User: The target is a cupin type-1 domain-containing protein from Acidobacteriota.

Target sequence: MRHTMLTTRRALTAMVFVIAMTVCSYAQSAGAGSAQRGPSSPARPFVVRTAQSLADLERRLQPDNKVEDLIGGEGMQTRVAVQHEKNRSGAAAELHDASDDVYYVLEGSATLTLGGKLESPREVEPGEWRSPRIVGGQTFEIKKGDLVVVPRGTPHQRSTAGQDFTMILIKVFAEPLPPAAKQRGASAGKEQKQ

Starting binder, a 94-residue minibinder: NLEDEIEDRLEQLEQLRARFAGDDEANILFNYAEEMLERAQRRAERLREAAEASDSDSSSAAADASQLEAIRKFFNELTREMFQVYREAMRRQQ

Here is the predicted structure of the unmutated complex.
Amino acid sequence: MRHTMLTTRRALTAMVFVIAMTVCSYAQSAGAGSAQRGPSSPARPFVVRTAQSLADLERRLQPDNKVEDLIGGEGMQTRVAVQHEKNRSGAAAELHDASDDVYYVLEGSATLTLGGKLESPREVEPGEWRSPRIVGGQTFEIKKGDLVVVPRGTPHQRSTAGQDFTMILIKVFAEPLPPAAKQRGASAGKEQKQ
Amino acid sequence: NLEDEIEDRLEQLEQLRARFAGDDEANILFNYAEEMLERAQRRAERLREAAEASDSDSSSAAADASQLEAIRKFFNELTREMFQVYREAMRRQQ
Repeated sequence: MRHTMLTTRRALTAMVFVIAMTVCSYAQSAGAGSAQRGPSSPARPFVVRTAQSLADLERRLQPDNKVEDLIGGEGMQTRVAVQHEKNRSGAAAELHDASDDVYYVLEGSATLTLGGKLESPREVEPGEWRSPRIVGGQTFEIKKGDLVVVPRGTPHQRSTAGQDFTMILIKVFAEPLPPAAKQRGASAGKEQKQ
Repeated sequence: NLEDEIEDRLEQLEQLRARFAGDDEANILFNYAEEMLERAQRRAERLREAAEASDSDSSSAAADASQLEAIRKFFNELTREMFQVYREAMRRQQ
């Protein structure tokens, strides 16, 4: 019968601690809930290219193997470029682990092989595979107005033998582009010299 | 050094592509080789720039040396493939 006399003052102490902890919880909830809601702002300025400006660009890229970026860079998951190829028997066969390609043909024609397997694949950068050849797959003739979607993991190889070929290239990345990769547009610029 | 050797090979490829312009079999490999060498050159440049930015004799320096050795091995393999294709292209012209 000695347990009843100690409870009154300890109950008051416990109630003060509960109130203080509750106040801290309310402050955190209120702060977090009020600070984060609203429509986002644009990550980059929008781009609009007229059909005439794309036609002028297509002519300016001739006669060389060139790529000119329309939009891309730090924080983007999308790169959009215009790519010209002149009378090449084939580029290296490619596979991207972390990006999809979309082609829209502006002018000319190409032979495109999709699927199958890369023969003797070489990883030239993380997630970037190259080979001289594809084994198997399906071959398509693509021409002005055609649209191609090449999901990541798909071997692909293009040939423009006997023809000029210009396309809109859209690359969709699994992750936003880091600053250093896009600031090194030298990689894209060196591909322009092909 | 490796960067200079890669640059010299790229100049040689430009001449080979012009010389064998009508030989589609040869130019498939020459186009592939050009892309691979340009990528190797950019990798070698990045490794040199990273080494110049670092004051350390750490495991970073050993990893960079290992990557440069891998680029050298690839360059040698690709050069052998180019010579094989060059010889076959010469045979076709006879």

Model: Everything said here about structure and effect is what a structure prediction model expects, and real binding may differ.

User: Start with Glu34Tyr. What does Glu34 do, and what does the substitution change?

Model: Glu34 is on the binder's helix 2, only just within reach of the target's Lys193. The variant comes out level with the starting design, which remains the baseline. Tyr34 has no reliably predicted position. Glu34 probably had too little contact for its charge to matter much.

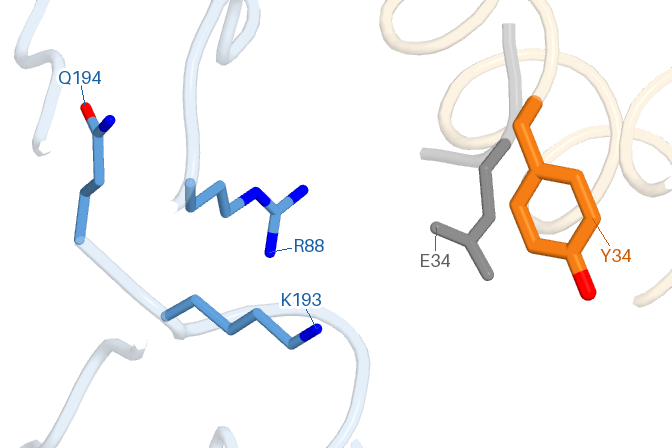
Glu34Tyr in close-up, with the old side chain gray, the new one orange, and the target's Arg88, Lys193 and Gln194 blue. Throughout, dashed lines are the polar contacts of just the one model drawn; the description keeps to bonds found in a majority of the models.

User: Next, Arg42Asn and Phe74Leu together. Where are those residues?

Model: Arg42, on helix 2, has a marginal contact with the target's Lys190. Phe74, on helix 3, lies against the target's Arg122. With both substitutions, the variant comes out ahead in the prediction and becomes the baseline. Asn42 has no lasting contact, while Leu74 still covers Arg122. The binder also shifts: Ala50 and Asp64 now reach the target's Arg184, Asp64 through a salt bridge, and Arg39 leaves Val124. Taking a positive charge away from Lys190 may help, but the pair was tested together, so neither substitution can be credited alone.

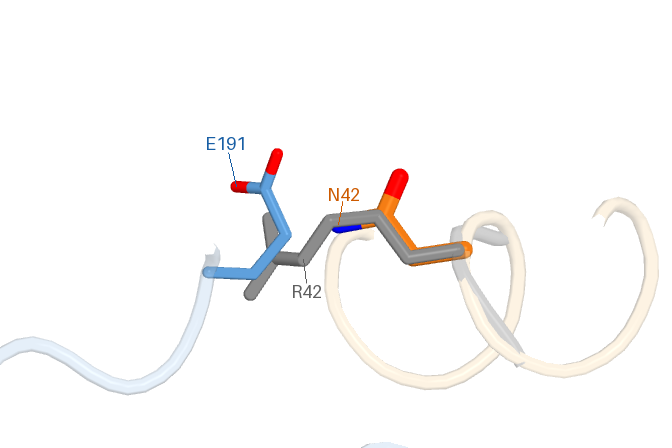
Arg42Asn, with the old binder laid onto the new pose and the target's Glu191 shown.

User: On that baseline, what about Ser60Lys?

Model: Ser60, on helix 3, hydrogen-bonds to the target's Arg184. Replacing it is predicted to be tolerated, with no real change, so the baseline stays. Lys60 finds no stable partner, as might be expected of a positive side chain near an arginine. The pose moves again: Arg39 returns to Val124, while Ala50 and Asp64 lose Arg184 and Asn31 loses its hydrogen bond to the backbone of the target's Ser89. These gains and losses seem roughly to cancel.

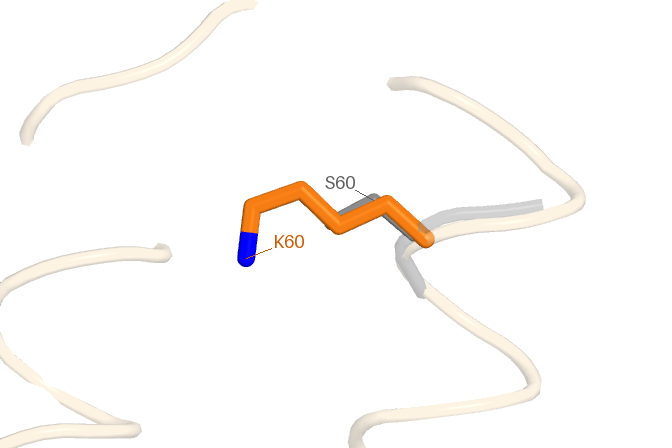
Ser60Lys, with the old binder laid onto the new pose and no target residue close enough to be drawn.

User: Now two on helix 2: Ile28Arg with Asn31Lys.

Model: In the baseline, Ile28 rests on the target's Pro132, and Asn31 hydrogen-bonds to the backbone of Ser89. Computed binding goes down sharply, and the baseline is kept. Neither new side chain can be placed with confidence. The target has Arg88 and Arg133 in this area, so two added positive charges are probably unwelcome, and a greasy contact is lost as well. The test doesn't say which substitution does more harm.

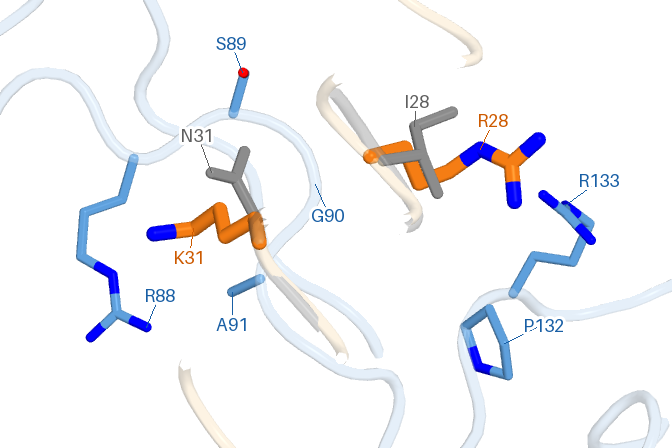
Ile28Arg and Asn31Lys, with the variant laid onto the earlier design's pose and the target's Arg88, Ser89, Gly90, Ala91, Pro132 and Arg133 shown.

User: And Leu16Trp?

Model: Leu16 is on helix 1 and has no steady contact with the target. Neither does Trp16, and the prediction hardly moves. The baseline stands. A larger aromatic ring offers little to an interface it doesn't reach.

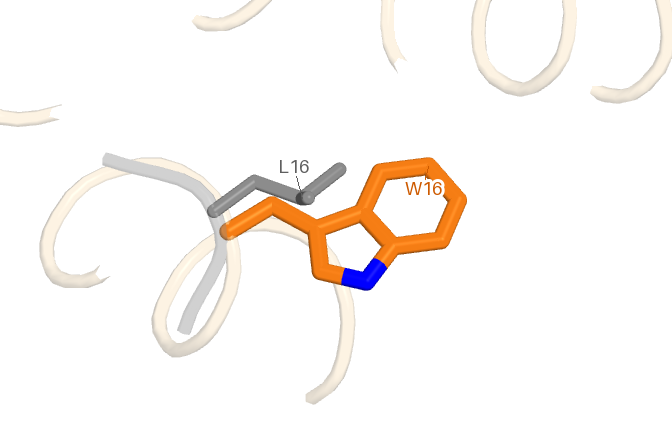
Leu16Trp, with no target residue close enough to be drawn.

User: Try Leu78Val.

Model: Leu78, on helix 3, makes only slight contact with the target's Arg122. The substitution is predicted to be advantageous, and Val78 joins the baseline. Its own contact is as slight as before. The differences are elsewhere: Arg39 and Leu74 both settle against Val124, while Ala50 lets go of Arg184. The smaller side chain may let its neighbors sit better, though the contacts don't prove it.

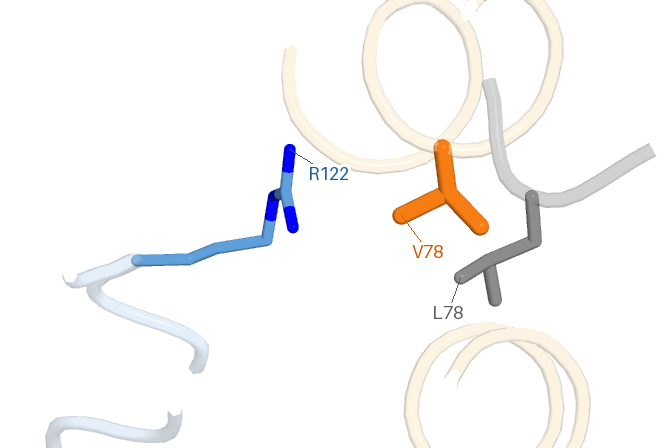
Leu78Val beside the target's Arg122.

User: What does Tyr32 contribute, and what happens with Tyr32Leu?

Model: Tyr32, on helix 2, covers the target's Ala92, Arg130, Ser131 and Pro132 and hydrogen-bonds to Arg122. The leucine variant comes out behind in the prediction, so Tyr32 stays. Leu32 keeps only Arg130 and Ser131. As the pose shifts, Glu35 loses its hydrogen bond to the backbone of Ala92, Met36 leaves Arg130, and Arg46 loses its salt bridge with Glu125; Glu35 does come to rest on Arg130. Leucine is greasy but has neither an aromatic ring nor a hydroxyl, which likely explains part of the loss.

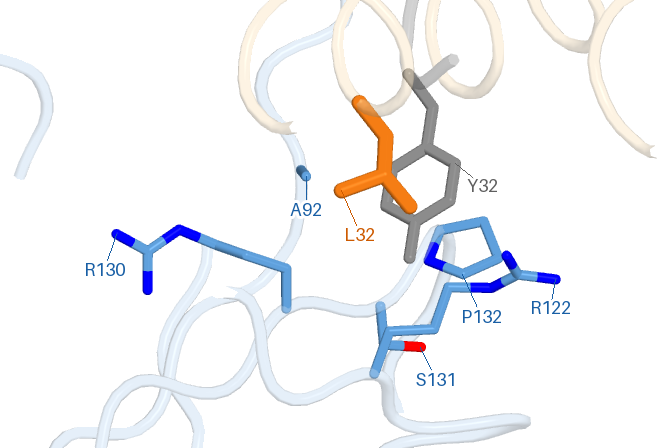
Tyr32Leu among the target's Ala92, Arg122, Arg130, Ser131 and Pro132.

User: Ala53Ser next.

Model: Ala53 sits on helix 2 without a steady target contact. Serine there is predicted to be tolerated, neither helping nor hurting, and the baseline is unchanged. Ser53 makes no steady contact either, so a small polar group probably has nothing to act on.

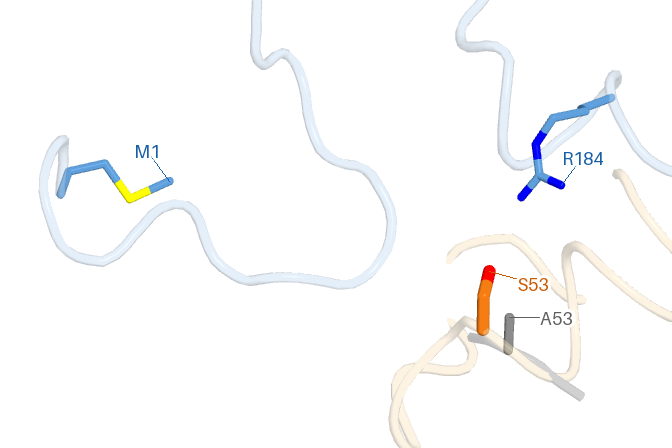
Ala53Ser, with the target's Met1 and Arg184 shown.

User: How about Met36Val?

Model: Met36, on helix 2, lies against the target's Val124 and Arg130. Computed binding goes up with valine, which is carried forward. Val36 holds on to Val124 but gives up Arg130, so the number of partners doesn't explain the gain. One possible reason is that a compact greasy side chain suits Val124 better than a long, flexible one.

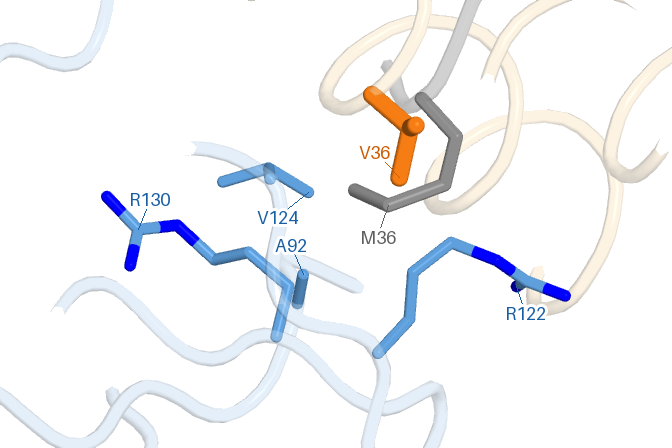
Met36Val near the target's Ala92, Arg122, Val124 and Arg130.

User: Then Arg39Val, which would remove a charge.

Model: Arg39, also on helix 2, touches the target's Val124 and Glu125 and forms a salt bridge with Glu125, but it also sits near the like-charged Arg130. Despite the lost salt bridge, the variant comes out ahead and becomes the baseline. Val39 still rests on Val124 and Glu125. Val36 adds a contact with Arg122, while Val78 loses its own there. Relief from the repulsion at Arg130 may outweigh the missing salt bridge.

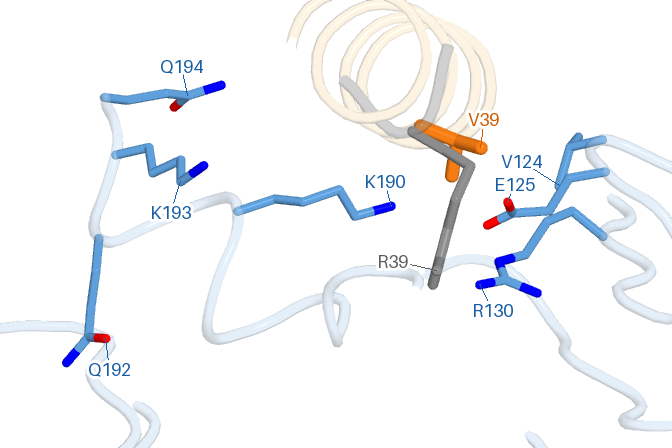
Arg39Val, with the target's Val124, Glu125, Arg130, Lys190, Gln192, Lys193 and Gln194 shown.

User: Now Glu25Ala together with Glu81Arg.

Model: Both glutamates form salt bridges to target arginines: Glu25, on helix 2, with Arg133, and Glu81, on helix 3, with Arg122. Changing both is predicted to be severely damaging, and the baseline keeps them. Neither Ala25 nor Arg81 has a steady contact, and the pose shifts. Losing two charge pairs, and putting a positive charge where Arg122 had a negative partner, fits this result. The share of each is unknown.

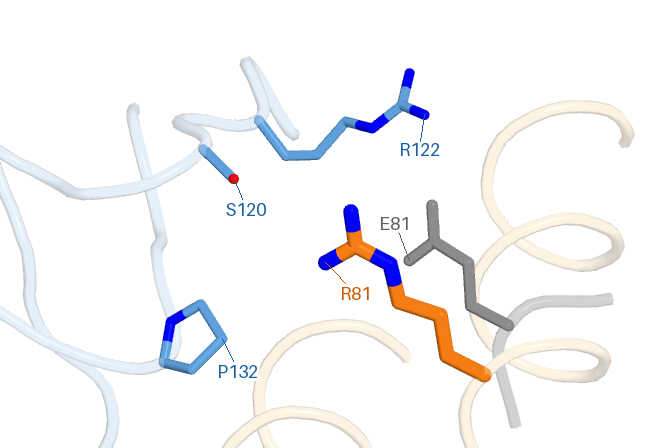
Glu81Arg, with the target's Ser120, Arg122 and Pro132 shown.

User: Another pair: Glu38Val and Glu77Lys.

Model: Glu38, on helix 2, lies along the target's Lys190, and Glu77, on helix 3, has a salt bridge with Arg122. The double variant falls behind, so the baseline holds. Val38 has a faint contact with Glu191, and Lys77 a faint one with Arg122. New contacts do appear: Glu35 with Arg130 and Glu45 with Lys190, both salt bridges, and Asn42 with the backbone of Ser187. They evidently don't make up for the change. Two negative charges facing positive residues are gone, but this pair can't show which matters more.

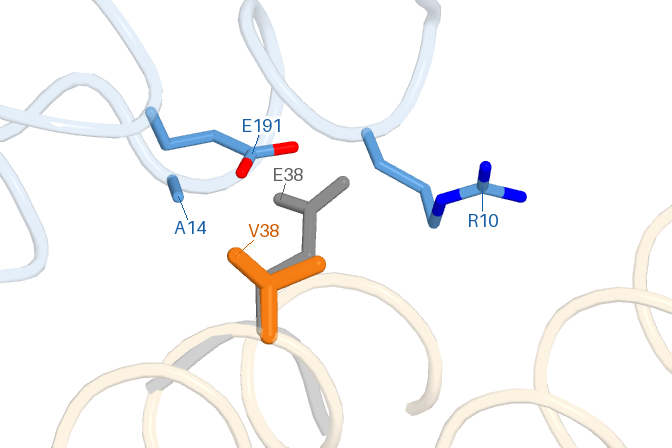
Glu38Val, with the old binder laid onto the new pose and the target's Arg10, Ala14 and Glu191 shown.

User: Back to position 31, with Asn31Ser alone.

Model: Asn31 again hydrogen-bonds to the backbone of the target's Ser89. Serine leaves the prediction about where it was, and the baseline keeps Asn31. Ser31 has only light contact with Ser89 and Gly90, while a small shift brings Glu35 against Ala91. A small polar residue seems acceptable here, so losing that hydrogen bond alone probably doesn't account for the earlier failure of Ile28Arg with Asn31Lys.

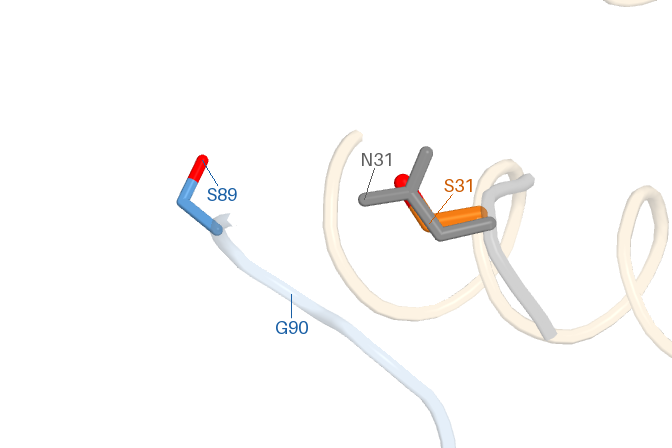
Asn31Ser beside the target's Ser89 and Gly90.

User: What about Glu35Trp with Arg46Leu?

Model: Both are on helix 2. Glu35 has a salt bridge with the target's Arg88, touches Ala92 and hydrogen-bonds to its backbone, though Glu94 is a like-charged neighbor. Arg46 has a salt bridge with Glu125, hydrogen-bonds to the backbone of Gln183 and lies on Arg184. The double variant comes out far behind, and the baseline remains. Trp35 covers Arg88, Ala91, Ala92 and Arg130, and Leu46 stays on Arg184, but the salt bridges and those hydrogen bonds are gone, as is Asn31's with Ser89. Greasy surface apparently can't replace this polar pairing, though the two effects aren't separated.

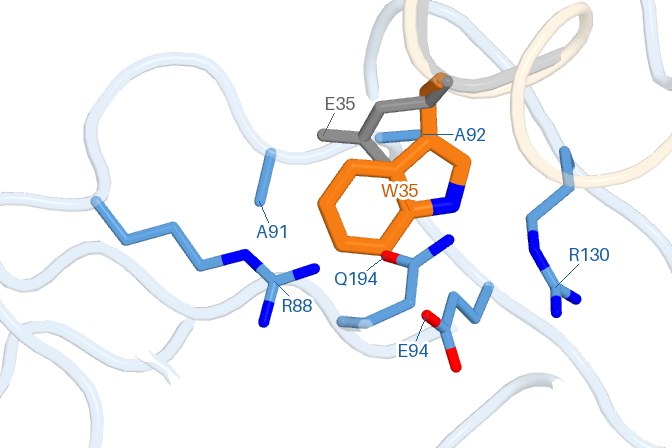
Glu35Trp, with the old binder laid onto the new pose and the target's Arg88, Ala91, Ala92, Glu94, Arg130 and Gln194 shown.

User: And Leu74Lys?

Model: Leu74, on helix 3, rests on the target's Arg122 and Val124. Lysine is predicted to be strongly damaging, so leucine stays in the baseline. Lys74 does gain a salt bridge with Glu125, but the binder takes up a different pose. A charged side chain is a poor match for Val124 and for the positive Arg122, which probably outweighs the new pairing.

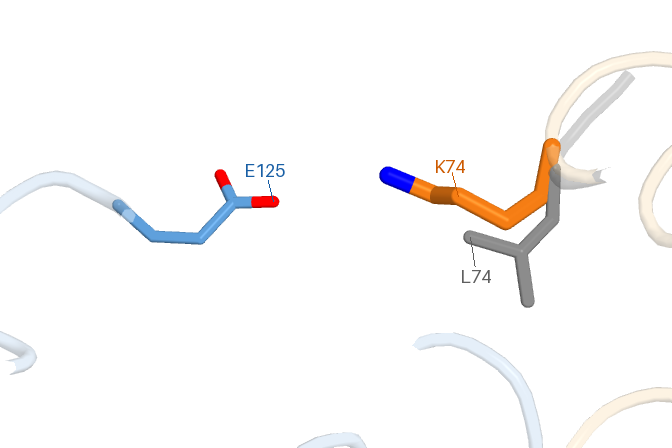
Leu74Lys, with the old binder laid onto the new pose and the target's Glu125 shown.

User: Finally, Glu77Arg by itself.

Model: Glu77 has its salt bridge with the target's Arg122. Computed binding goes down with arginine, and the baseline keeps Glu77. Arg77 now sits near Arg122 with the same charge, so repulsion replaces attraction. This single substitution suggests that the loss at position 77 could have contributed to the setback seen with Glu38Val and Glu77Lys.

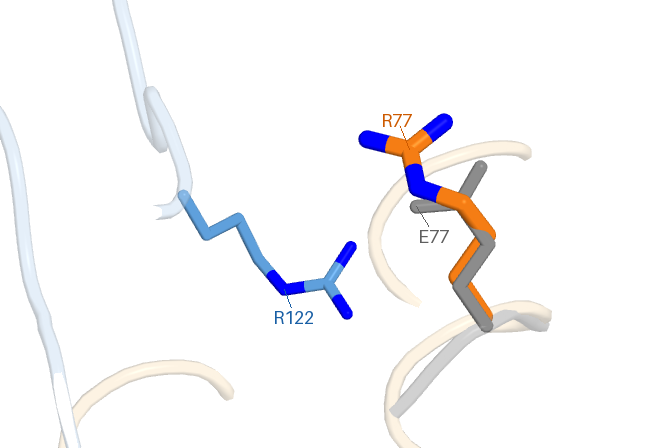
Glu77Arg facing the target's Arg122.

User: Which design is best overall?

Model: The baseline after Arg39Val. It carries Arg42Asn, Phe74Leu, Leu78Val, Met36Val and Arg39Val, and is predicted to be far ahead of the starting design.

Best design: NLEDEIEDRLEQLEQLRARFAGDDEANILFNYAEEVLEVAQNRAERLREAAEASDSDSSSAAADASQLEAIRKLFNEVTREMFQVYREAMRRQQ

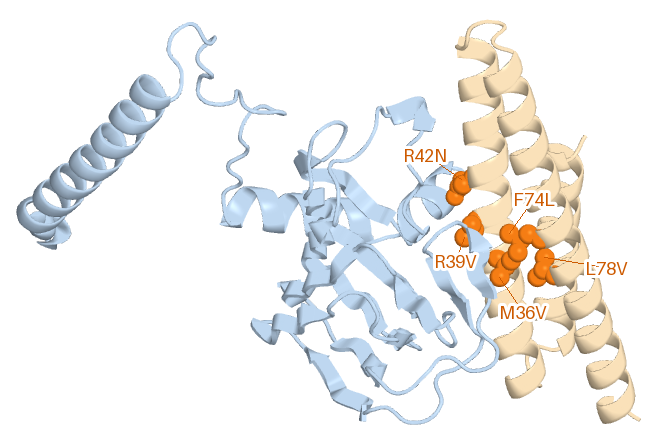
The whole final complex, with the target pale blue, the binder pale orange, and side chains that differ from the start as orange spheres.

User: So what does this target want from a binder?

Model: The predictions favor a greasy center ringed by negative charge. At the center is the target's Val124, where Val36, Val39 and Leu74 gather. Compact, uncharged side chains do well there, and lysine at 74 does badly. Tyr32 is worth keeping for its mix of ring and hydroxyl, since leucine falls short.

Around that center, the target shows many arginines and lysines. Glu77 facing Arg122 has the clearest support, because reversing its charge alone does harm. Glu81 near Arg122, Glu25 near Arg133, Glu38 near Lys190, and Glu35 near Arg88 look valuable too, but they were changed only in pairs, so their separate worth is uncertain. The same doubt applies to Arg46, whose positive charge suits Glu125.

Position 31 accepts asparagine or serine. Ile28 on Pro132 looks worth keeping, though it was tested only alongside Asn31Lys. Positions 16 and 53, away from steady contact, offer little to gain.

What to avoid is adding positive charge beside the target's arginines, or trading a charge pair for greasy bulk. A salt bridge isn't always worth keeping, though: Arg39 had one and also sat near Arg130, and valine is predicted to do better.